# Mutating an antibody Fv against the flagellar protein FliT

Target, FliT from Paenibacillus: MKQIKTRSYLQVDDYLDLLNYAKQLNDIEWQQELKEALRHQLLENGKETKDSEINTLWRHFDQINDQLLRLFDLLRNSNNAADRNSWSEQIWELKLERIKLEKQIQASYAHF

Starting Fv: VH: QITLKESGPTLVKPTQTLTLTCTFSGFEFEPFVDLISWIRQPPGKALEWLASIFYNNSKYYNPSLKSRLTVTKDTSKNQVVLTMTNMDPVDTATYYCARISIVDPPYWGQGTLVTVSS VL: DIQMTQSPSSLSTSVGDRVTITCRASQDIFIFLAWYQQKPGKAPKLLIYDADKLQSGVASRFSGSGSGTDFTFTISSLQPEDVATYFCQQYKSPRSTFGQGTKLEIK

Predicted complex (target, then binder):
């Protein structure tokens, strides 16, 4: 029986796969739709807020996911071992930073 | 249930090469979620990280020991192998393998003591 | 590599006392730090992970706090069975590193 992973981590990576396809097609509208769906899924009932601090957290979250997509593309297109080691380390660190942001975003909504 | 177990020789002579195997089960070795690390601890001293390996074969080594270390994996056997060349009595230590994950707490094997003496 | 500086190196105190141990990282590691207890001849036992999360089955007198570069481990009321060496580990990087350890003894 497969052990359950953290829900938000696995779901985000599934969305990154779809964002990668939308990016290959240059479909900007689909990319935006996927980003909005991801935000809604991270927050159970996705609540819009006027707090500029929370909006800044969402912007940073999107920036991290865009960086991850770029790193996955680099890995797919290169066999240089040193570059792949560096990119893999960056992916690890970015996924940890994303966990930090997810907790900060969720905590910000819980105070309202 | 997660298990990791270190195996290999417990006695090695100076200048010989040490080969240790970490056999694991109870988790899938997932890209960028999991890595296997080798750590050692000389008797009465601090823990020292030796090497780490990702599923995609990306590898990282302690800079002070890098010329002596090689880490490899065999995913079909659920094994990660550490090789350390030119062993010296100061390398006497307990050697551990551990799973480090971004989604789960760290999990360690029980360790294996390796003595280096003539 | 990220260096972990732990203090004090040893500590002797009385049963019931509050114990505090610190780790400092040379770079920002956010919360990706664990605390371990190790008794002679045994593998390390995980007590705290992600800076402040208590591992299952660990007594509530153990706690951790901090983020960024400065981290604190606390035993609220020292018990005789807590005599051990304690150390931290950062896992922000695949190149994990450890504090040098704090040997805790009872007067």
């Amino acid at each position: 029986m497969k052990q359950i992973k953290t829900r938000s981590y696995l779901q985000v990576d599934d969305y990154l796969d779809l964002l990668n396809y939308a990016k290959q097609l240059n479909d900007i509208e689909w990319q935006q739709e996927l980003k909005e769906a991801l935000r809604h899924q991270l927050l159970e009932n996705g609540k819009e807020t006027k707090d500029s601090e929370i909006n800044t957290l969402w912007r940073h979250f999107d920036q991290i996911n865009d960086q991850l997509l770029r790193l996955f593309d680099l890995l797919r297109n290169s066999n240089n071992a040193a570059d792949r080691n560096s990119w893999s380390e960056q992916i690890w660190e970015l996924k940890l930073e994303r966990i930090k942001l997810e907790k900060q975003i969720q905590a910000s909504y819980a105070h309202f | 249930q997660i298990t990791l177990k270190e195996s290999g020789p417990t006695l090695v002579k100076p200048t010989q090469t040490l080969t240790l195997t970490c056999t694991f089960s109870g988790f899938e070795f997932e890209p960028f979620v999991d890595l296997i690390s080798w750590i050692r601890q000389p008797p009465g001293k601090a823990l020292e990280w030796l090497a780490s390996i990702f599923y995609n074969n990306s590898k990282y080594y302690n800079p002070s020991l890098k010329s002596r270390l090689t880490v490899t994996k065999d995913t079909s056997k659920n094994q990660v192998v550490l090789t350390m060349t030119n062993m010296d009595p100061v390398d006497t230590a307990t050697y551990y393998c551990a799973r480090i994950s971004i989604v789960d707490p760290p999990y360690w094997g029980q360790g294996t003591l390796v003595t280096v003496s003539s | 590599d990220i260096q972990m500086t732990q203090s004090p190196s040893s500590l002797s105190t009385s049963v019931g006392d509050r114990v505090t141990i610190t780790c400092r990282a040379s770079q920002d590691i956010f919360i990706f730090l664990a605390w371990y207890q190790q008794k002679p001849g045994k593998a390390p036992k995980l007590l705290i992970y992600d800076a402040d999360k208590l591992q299952s089955g660990v007594a509530s007198r153990f706690s951790g706090s901090g983020s960024g570069t400065d981290f604190t481990f606390t035993i609220s009321s020292l018990q005789p069975e807590d005599v051990a060496t304690y150390f931290c580990q950062q896992y922000k990087s695949p190149r994990s590193t450890f504090g040098q350890g704090t040997k805790l003894e009872i007067k």

H: and L: mark the binder's heavy and light chains, and unprefixed residues belong to FliT. Numbering is sequential along each chain, with no antibody scheme applied.

The site is helical. FliT's W92 lies among residues from both antibody chains, with a largely hydrophobic patch (F72, L75, I91) and polar N85, S88 and E89 nearby. Farther along come L96 and the charged E97, K100 and K103. All structures here are modelled, and the binding effects are predicted from them, not measured.

Each mutant is built on and compared with the parent, meaning the best design so far.

## H:N56 to R, H:Y60 to F

Computed for N to R at position H:56 with Y to F at H:60: weaker binding. The arginine gives up a hydrogen bond to S88 and only grazes R84. The phenylalanine still rests on N85 and E89 but has no hydroxyl to bond with their backbone, and H:S58 loses its bond to N85. Thinning this CDR-H2 network is the likely cost.

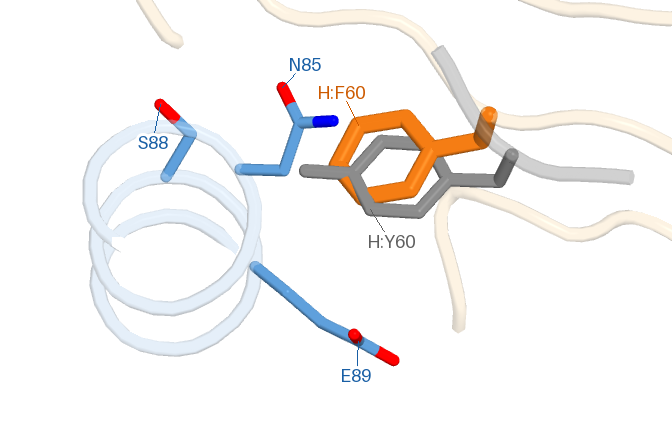
Y to F at H:60 near N85, S88 and E89, with the old side chain gray, the new one orange and target residues blue. Dashes in these pictures mark polar contacts in a single prediction; the text goes by what most predictions agree on, which may be fewer bonds.

## H:F32 to G, L:F32 to Y

From what the model says, F to G at position H:32 with F to Y at L:32 likely diminishes binding. H:F32 nestles against F72, L75, S88, I91 and K95, whereas glycine hardly reaches the target. That loss probably outweighs the tyrosine's new hydrogen bond to the L96 backbone.

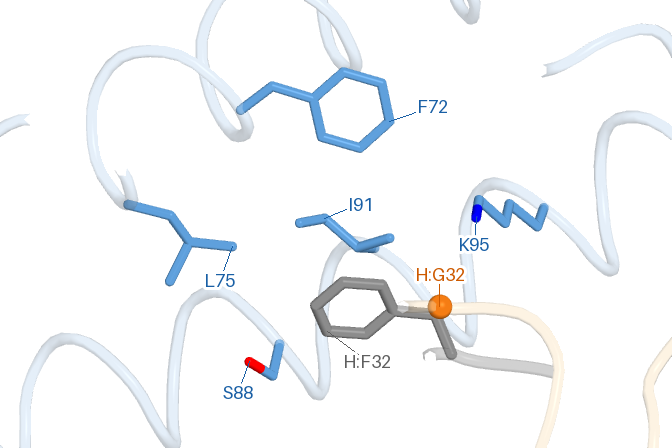
F to G at H:32, with F72, L75, S88, I91 and K95.

## L:F30 to E, L:F32 to Y

The binder bearing F to E at position L:30 and F to Y at L:32 is predicted to outperform the parent. L:Y32 keeps a ring against L96 and adds the backbone hydrogen bond, this time with H:F32 intact. L:E30 largely lets go of K100, while L:K92 gains contact with E93 and L:K53 no longer sits near the like-charged K103. The added bond plausibly helps, though neither mutation is tested alone. Both carry forward.

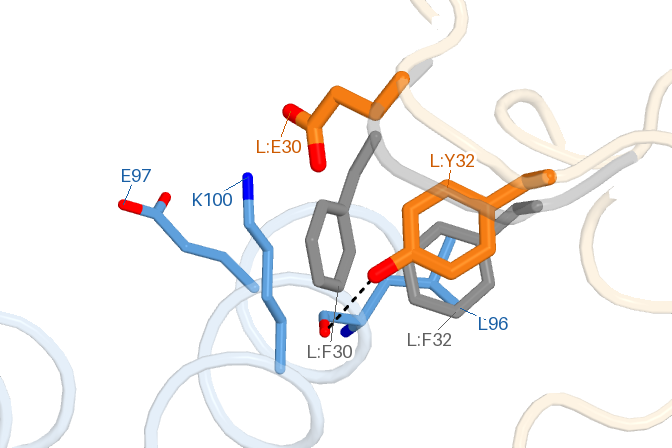
F to Y at L:32 and F to E at L:30, with L96, E97 and K100.

## L:I31 to E, L:P94 to V

For I to E at position L:31 with P to V at L:94, the model's call is no real difference. Valine covers E89 and W92 as proline does, and the glutamate only brushes K100. The H:V33 contact with Y9 and the L:S93 hydrogen bond to E89 drop out without evident net cost. The parent stays.

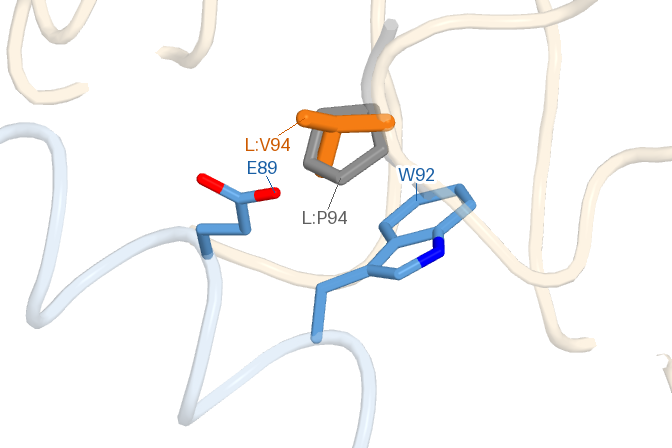
P to V at L:94, beside E89 and W92.

## H:D34 to A, H:L35 to A, H:K59 to S, H:I100 to Y

Computed for D to A at position H:34, L to A at H:35, K to S at H:59 and I to Y at H:100: much weaker binding. The model cannot place this mutant reliably, so its contacts are unknown. In the parent, H:L35 and H:I100 both press on W92, and shrinking one while enlarging the other may spoil that fit.

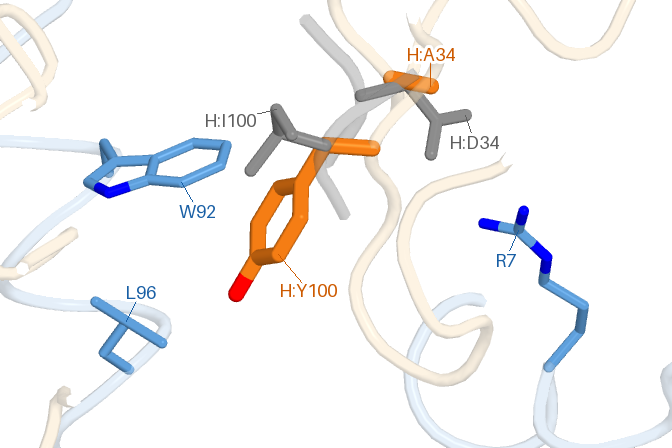
I to Y at H:100 and D to A at H:34, overlaid on the parent's pose with R7, W92 and L96.

## H:D104 to Q, L:Y91 to V, L:K92 to H, L:P94 to F

According to the model, D to Q at position H:104, Y to V at L:91, K to H at L:92 and P to F at L:94 likely diminish binding sharply. No dependable pose emerges. In the parent, H:D104 hydrogen-bonds to T6, while CDR-L3 holds W92 through the backbones of L:Y91 and L:K92 and the ring of L:P94. Backbone bonds depend on loop shape, which three substitutions could distort.

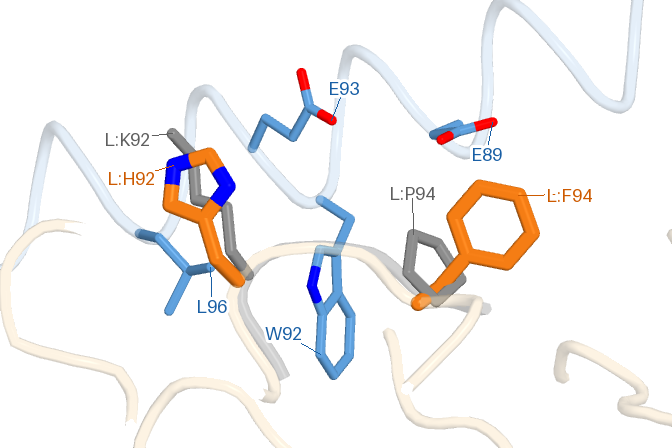
P to F at L:94 and K to H at L:92, overlaid on the parent's pose with E89, W92, E93 and L96.

## H:V103 to Y, L:K92 to Y

The binder bearing V to Y at position H:103 and K to Y at L:92 is expected to underperform the parent. H:103 trades Y9 for I99, and L:92 keeps its contacts with W92 and E93. Meanwhile L:E30 comes up against K100 and E97. Repulsion between the two glutamates may explain the decline.

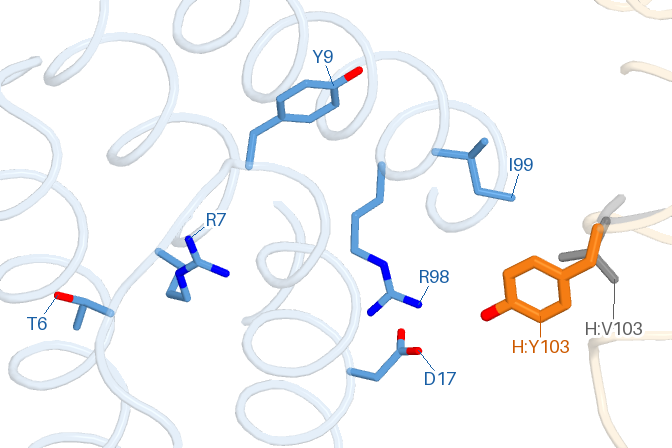
V to Y at H:103, with target residues including Y9 and I99.

## H:I102 to W, L:P94 to L

For I to W at position H:102 with P to L at L:94, the predicted call is far worse. In the parent, H:I102 fits among W92, K95, L96 and I99, and L:P94 meets E89 and W92. Two larger side chains could crowd W92, but the mutant's placement is too uncertain to confirm it.

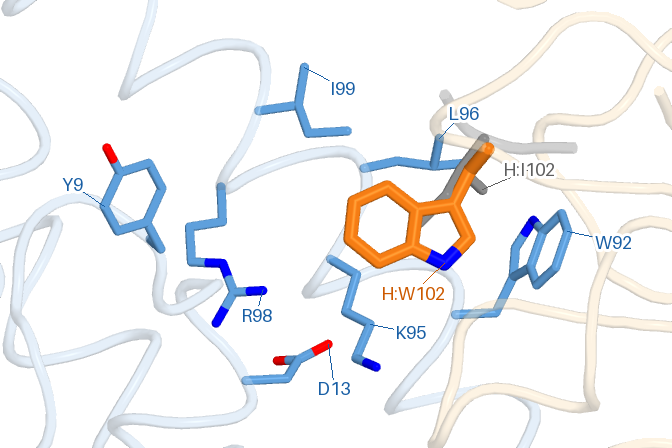
I to W at H:102, with target residues including W92, K95, L96 and I99.

## L:E30 to L, L:P94 to V

Computed for E to L at position L:30 with P to V at L:94: tighter binding. Leucine lies against E97 and K100, whose long side chains offer carbon surface as well as charge. L:Y32 gains a bond to the K100 backbone, although CDR-L3 sheds a contact with E93 and a bond to E89. Valine preserves proline's contacts and was part of a neutral pair earlier, so leucine seems the likelier contributor. Both join the parent.

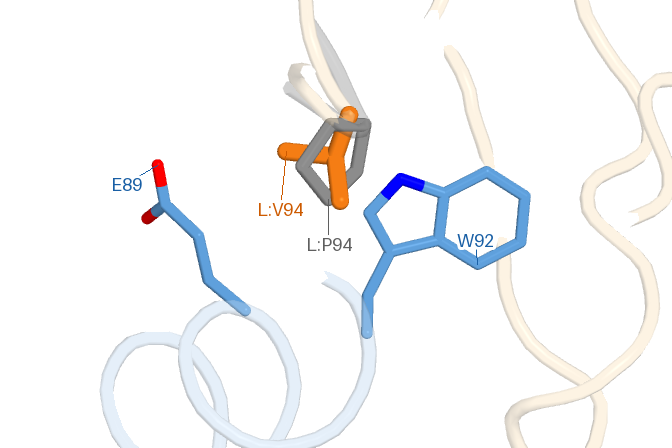
P to V at L:94, with E89 and W92.

## H:K59 to S, L:S93 to L

From what the model says, K to S at position H:59 with S to L at L:93 likely has no appreciable effect on binding. H:59 bonds to N85 through its backbone, which serine also supplies. L:L93 adds packing with E93, while H:Y60 loses its bond to the E89 backbone. Neither mutation is kept.

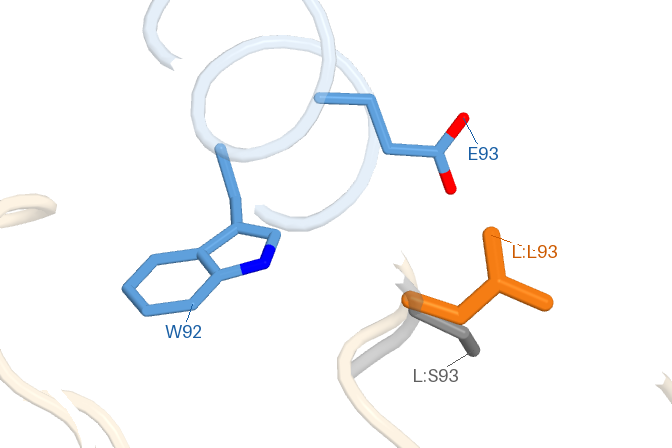
S to L at L:93, beside W92 and E93.

## L:Y32 to F, L:Y91 to I, L:V94 to H, L:R95 to P

The binder bearing Y to F at position L:32, Y to I at L:91, V to H at L:94 and R to P at L:95 is predicted to fall far below the parent. There is no trustworthy pose to inspect. Still, the mutant lacks both the hydroxyl that bonds to the L96 and K100 backbone and the arginine that forms a salt bridge with E89. Proline may also reshape CDR-L3 beside W92.

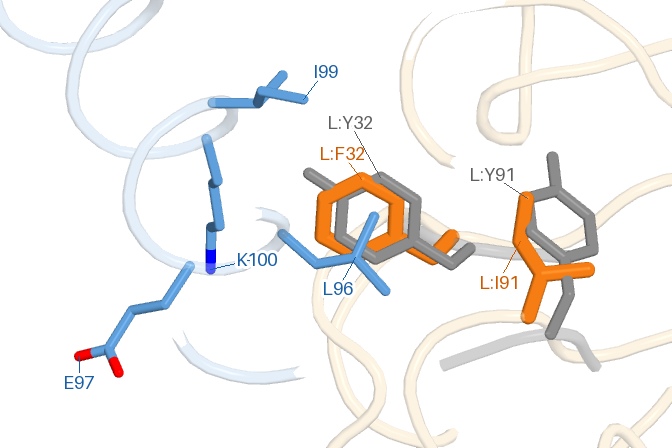
Y to F at L:32 and Y to I at L:91, overlaid on the parent's pose with L96, E97, I99 and K100.

## H:F32 to Q, H:L35 to W

For F to Q at position H:32 with L to W at H:35, the model's call is far worse. It finds no convincing bound arrangement. Polar glutamine is presumably a poor substitute for the ring against F72, L75 and I91, and tryptophan may not fit where leucine meets W92.

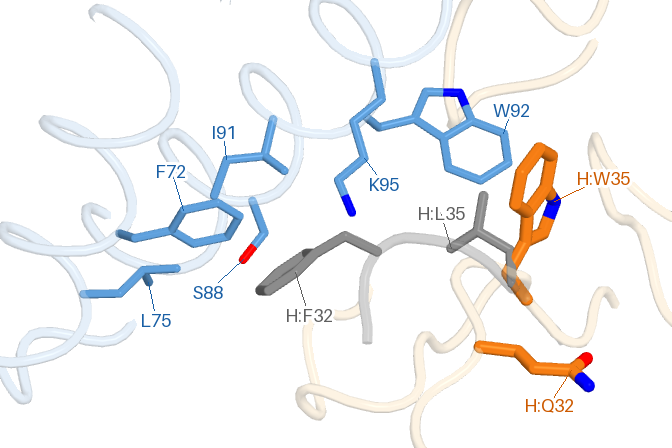
F to Q at H:32 and L to W at H:35, overlaid on the parent's pose near F72, L75, I91 and W92.

## H:I102 to W, L:K53 to L

Computed for I to W at position H:102 with K to L at L:53: weaker binding. Tryptophan keeps isoleucine's partners and adds Y9. L:53 exchanges a glancing contact with K103 for packing against Q3, and L:I31 picks up K103. These contacts don't explain the loss, but both mutants carrying H:W102 fare poorly, hinting that it is too bulky.

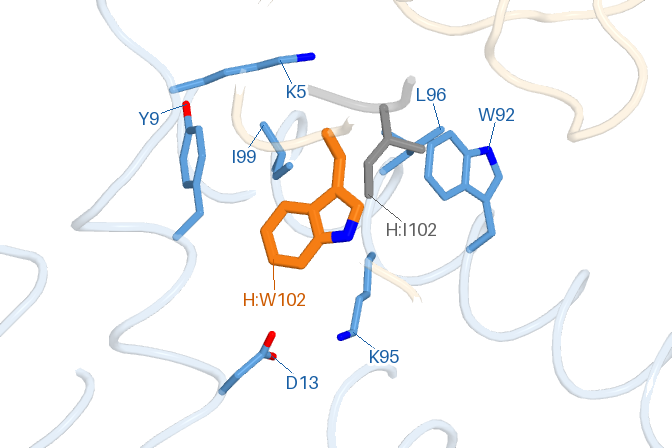
I to W at H:102, with target residues including Y9, W92, K95, L96 and I99.

## H:S101 to N, H:V103 to Y, L:I31 to E, L:K92 to Y

According to the model, S to N at position H:101, V to Y at H:103, I to E at L:31 and K to Y at L:92 likely enhance binding. L:E31 leans on K100 and forms a salt bridge with K103, which isoleucine only skims. L:Y92 retains the backbone bond to W92, adding packing with E93 and L96 and a hydrogen bond to E97. H:Y103 reaches I99, while H:101 remains peripheral.

All four carry forward, and none can claim the gain alone. The same two tyrosines did worse when L:30 was a glutamate that ended up beside E97, so their value probably depends on their neighbours.

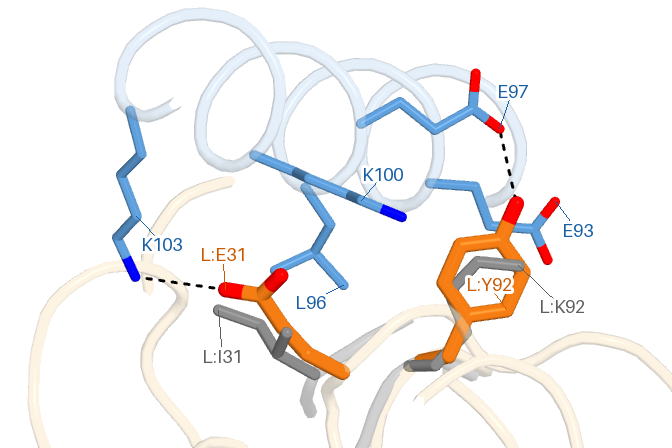
K to Y at L:92 and I to E at L:31, with E93, L96, E97, K100 and K103.

## H:K59 to R, H:Y103 to M

The binder bearing K to R at position H:59 and Y to M at H:103 is expected to perform like the parent, which is retained. The backbone bond from H:59 to N85 again survives a side-chain swap. Methionine contacts R7 and Y9 in place of I99, suggesting that H:103 has alternative surfaces to use.

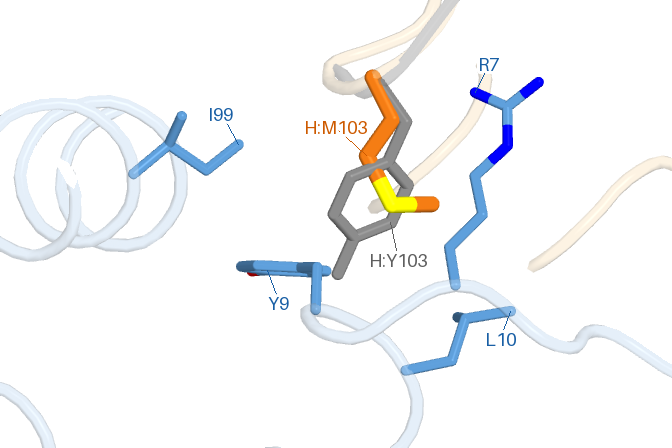
Y to M at H:103 near R7, Y9, L10 and I99, with the parent overlaid on the mutant's pose.

## H:V33 to S, L:Y32 to R, L:D50 to P, L:V94 to A

For V to S at position H:33, Y to R at L:32, D to P at L:50 and V to A at L:94, the predicted call is worse. Arginine stays on L96 but loses tyrosine's bonds to the target backbone. K103 loses its salt bridges with both L:50 and L:E31. Alanine scarcely reaches E89 and W92, the L:Y91 bond to W92 disappears, and H:33 stays marginal. New contacts elsewhere, including a bond from H:Y103 to D13, apparently cannot compensate.

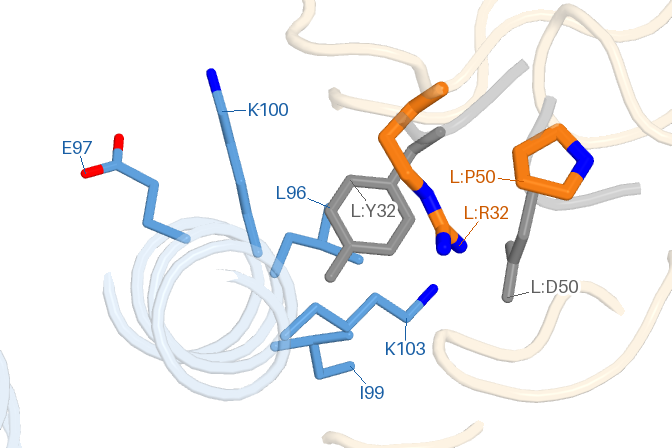
Y to R at L:32 and D to P at L:50, with target residues including L96, K100 and K103.

## H:F54 to Y, L:L30 to D, L:E31 to M, L:Y92 to D

Computed for F to Y at position H:54, L to D at L:30, E to M at L:31 and Y to D at L:92: much weaker binding. H:Y54 gains a bond to the S88 backbone, and L:D30 a salt bridge with K100. However, methionine cannot pair with the charge of K103, L:D92 nearly disengages from W92, E93 and L96, and H:F32 leaves K95. These losses probably dominate, and the new aspartates may be unwelcome near E93 and E97.

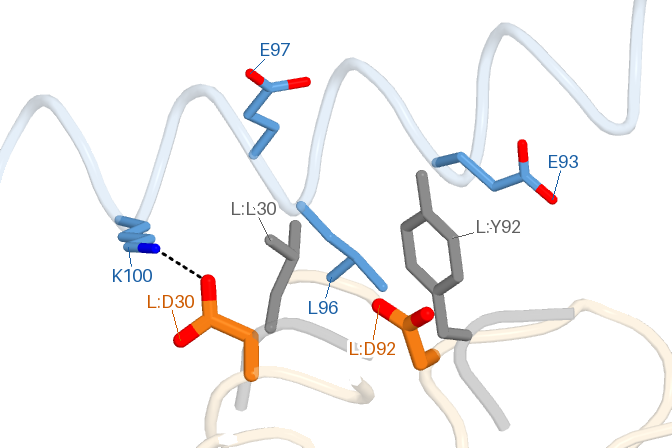
Y to D at L:92 and L to D at L:30, with E93, L96, E97 and K100.

## H:F32 to G, H:N101 to S, H:I102 to P, L:L33 to V

From what the model says, F to G at position H:32, N to S at H:101, I to P at H:102 and L to V at L:33 likely diminish binding. Glycine makes a backbone bond to K95 but vacates the hydrophobic patch. Proline holds W92 and L96 while giving up K95 and I99. The other two positions have little or no target contact either way, so lost packing is the likely cause.

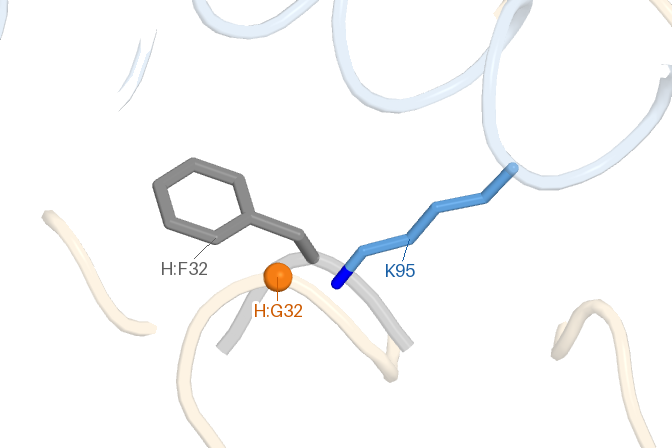
F to G at H:32 near K95, with the parent overlaid on the mutant's pose.

## The final design and what FliT wants

The best design is the mutant that introduced H:N101, H:Y103, L:E31 and L:Y92, on top of the inherited L:L30, L:Y32 and L:V94. It is predicted to bind far better than the starting Fv, with a confidently modelled interface.

Final Fv: VH: QITLKESGPTLVKPTQTLTLTCTFSGFEFEPFVDLISWIRQPPGKALEWLASIFYNNSKYYNPSLKSRLTVTKDTSKNQVVLTMTNMDPVDTATYYCARINIYDPPYWGQGTLVTVSS VL: DIQMTQSPSSLSTSVGDRVTITCRASQDILEYLAWYQQKPGKAPKLLIYDADKLQSGVASRFSGSGSGTDFTFTISSLQPEDVATYFCQQYYSVRSTFGQGTKLEIK

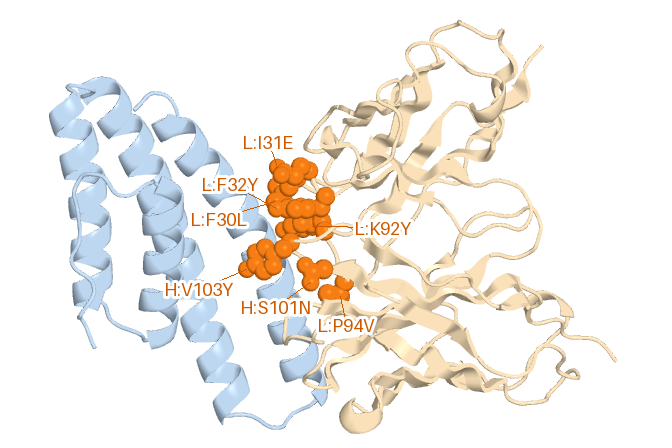
The final complex, with FliT pale blue, the binder pale orange and side chains that differ from the start as orange spheres.

The predictions favor a snug hydrophobic enclosure for W92, built from H:L35, H:F54, H:I100, H:I102 and a compact valine or proline at L:94, with hydrogen bonds from the CDR-L3 backbone. They favor an aromatic ring at H:32 against F72, L75 and I91. On the polar side, H:N56, H:S58 and H:Y60 supply hydrogen bonds around N85, S88 and E89, and L:R95 pairs with E89.

Farther along the helix, the model prefers tyrosines at L:32 and L:92, which both pack and hydrogen-bond, leucine at L:30, and acidic residues at L:31 and L:50 facing K103. H:59 and H:103 look more tolerant.

The predictions argue against stripping the ring from H:32, adding bulk around W92, remodelling much of CDR-L3 at once, and putting acids against E93 or E97. Every mutant combines mutations, so these preferences for individual positions remain inferences.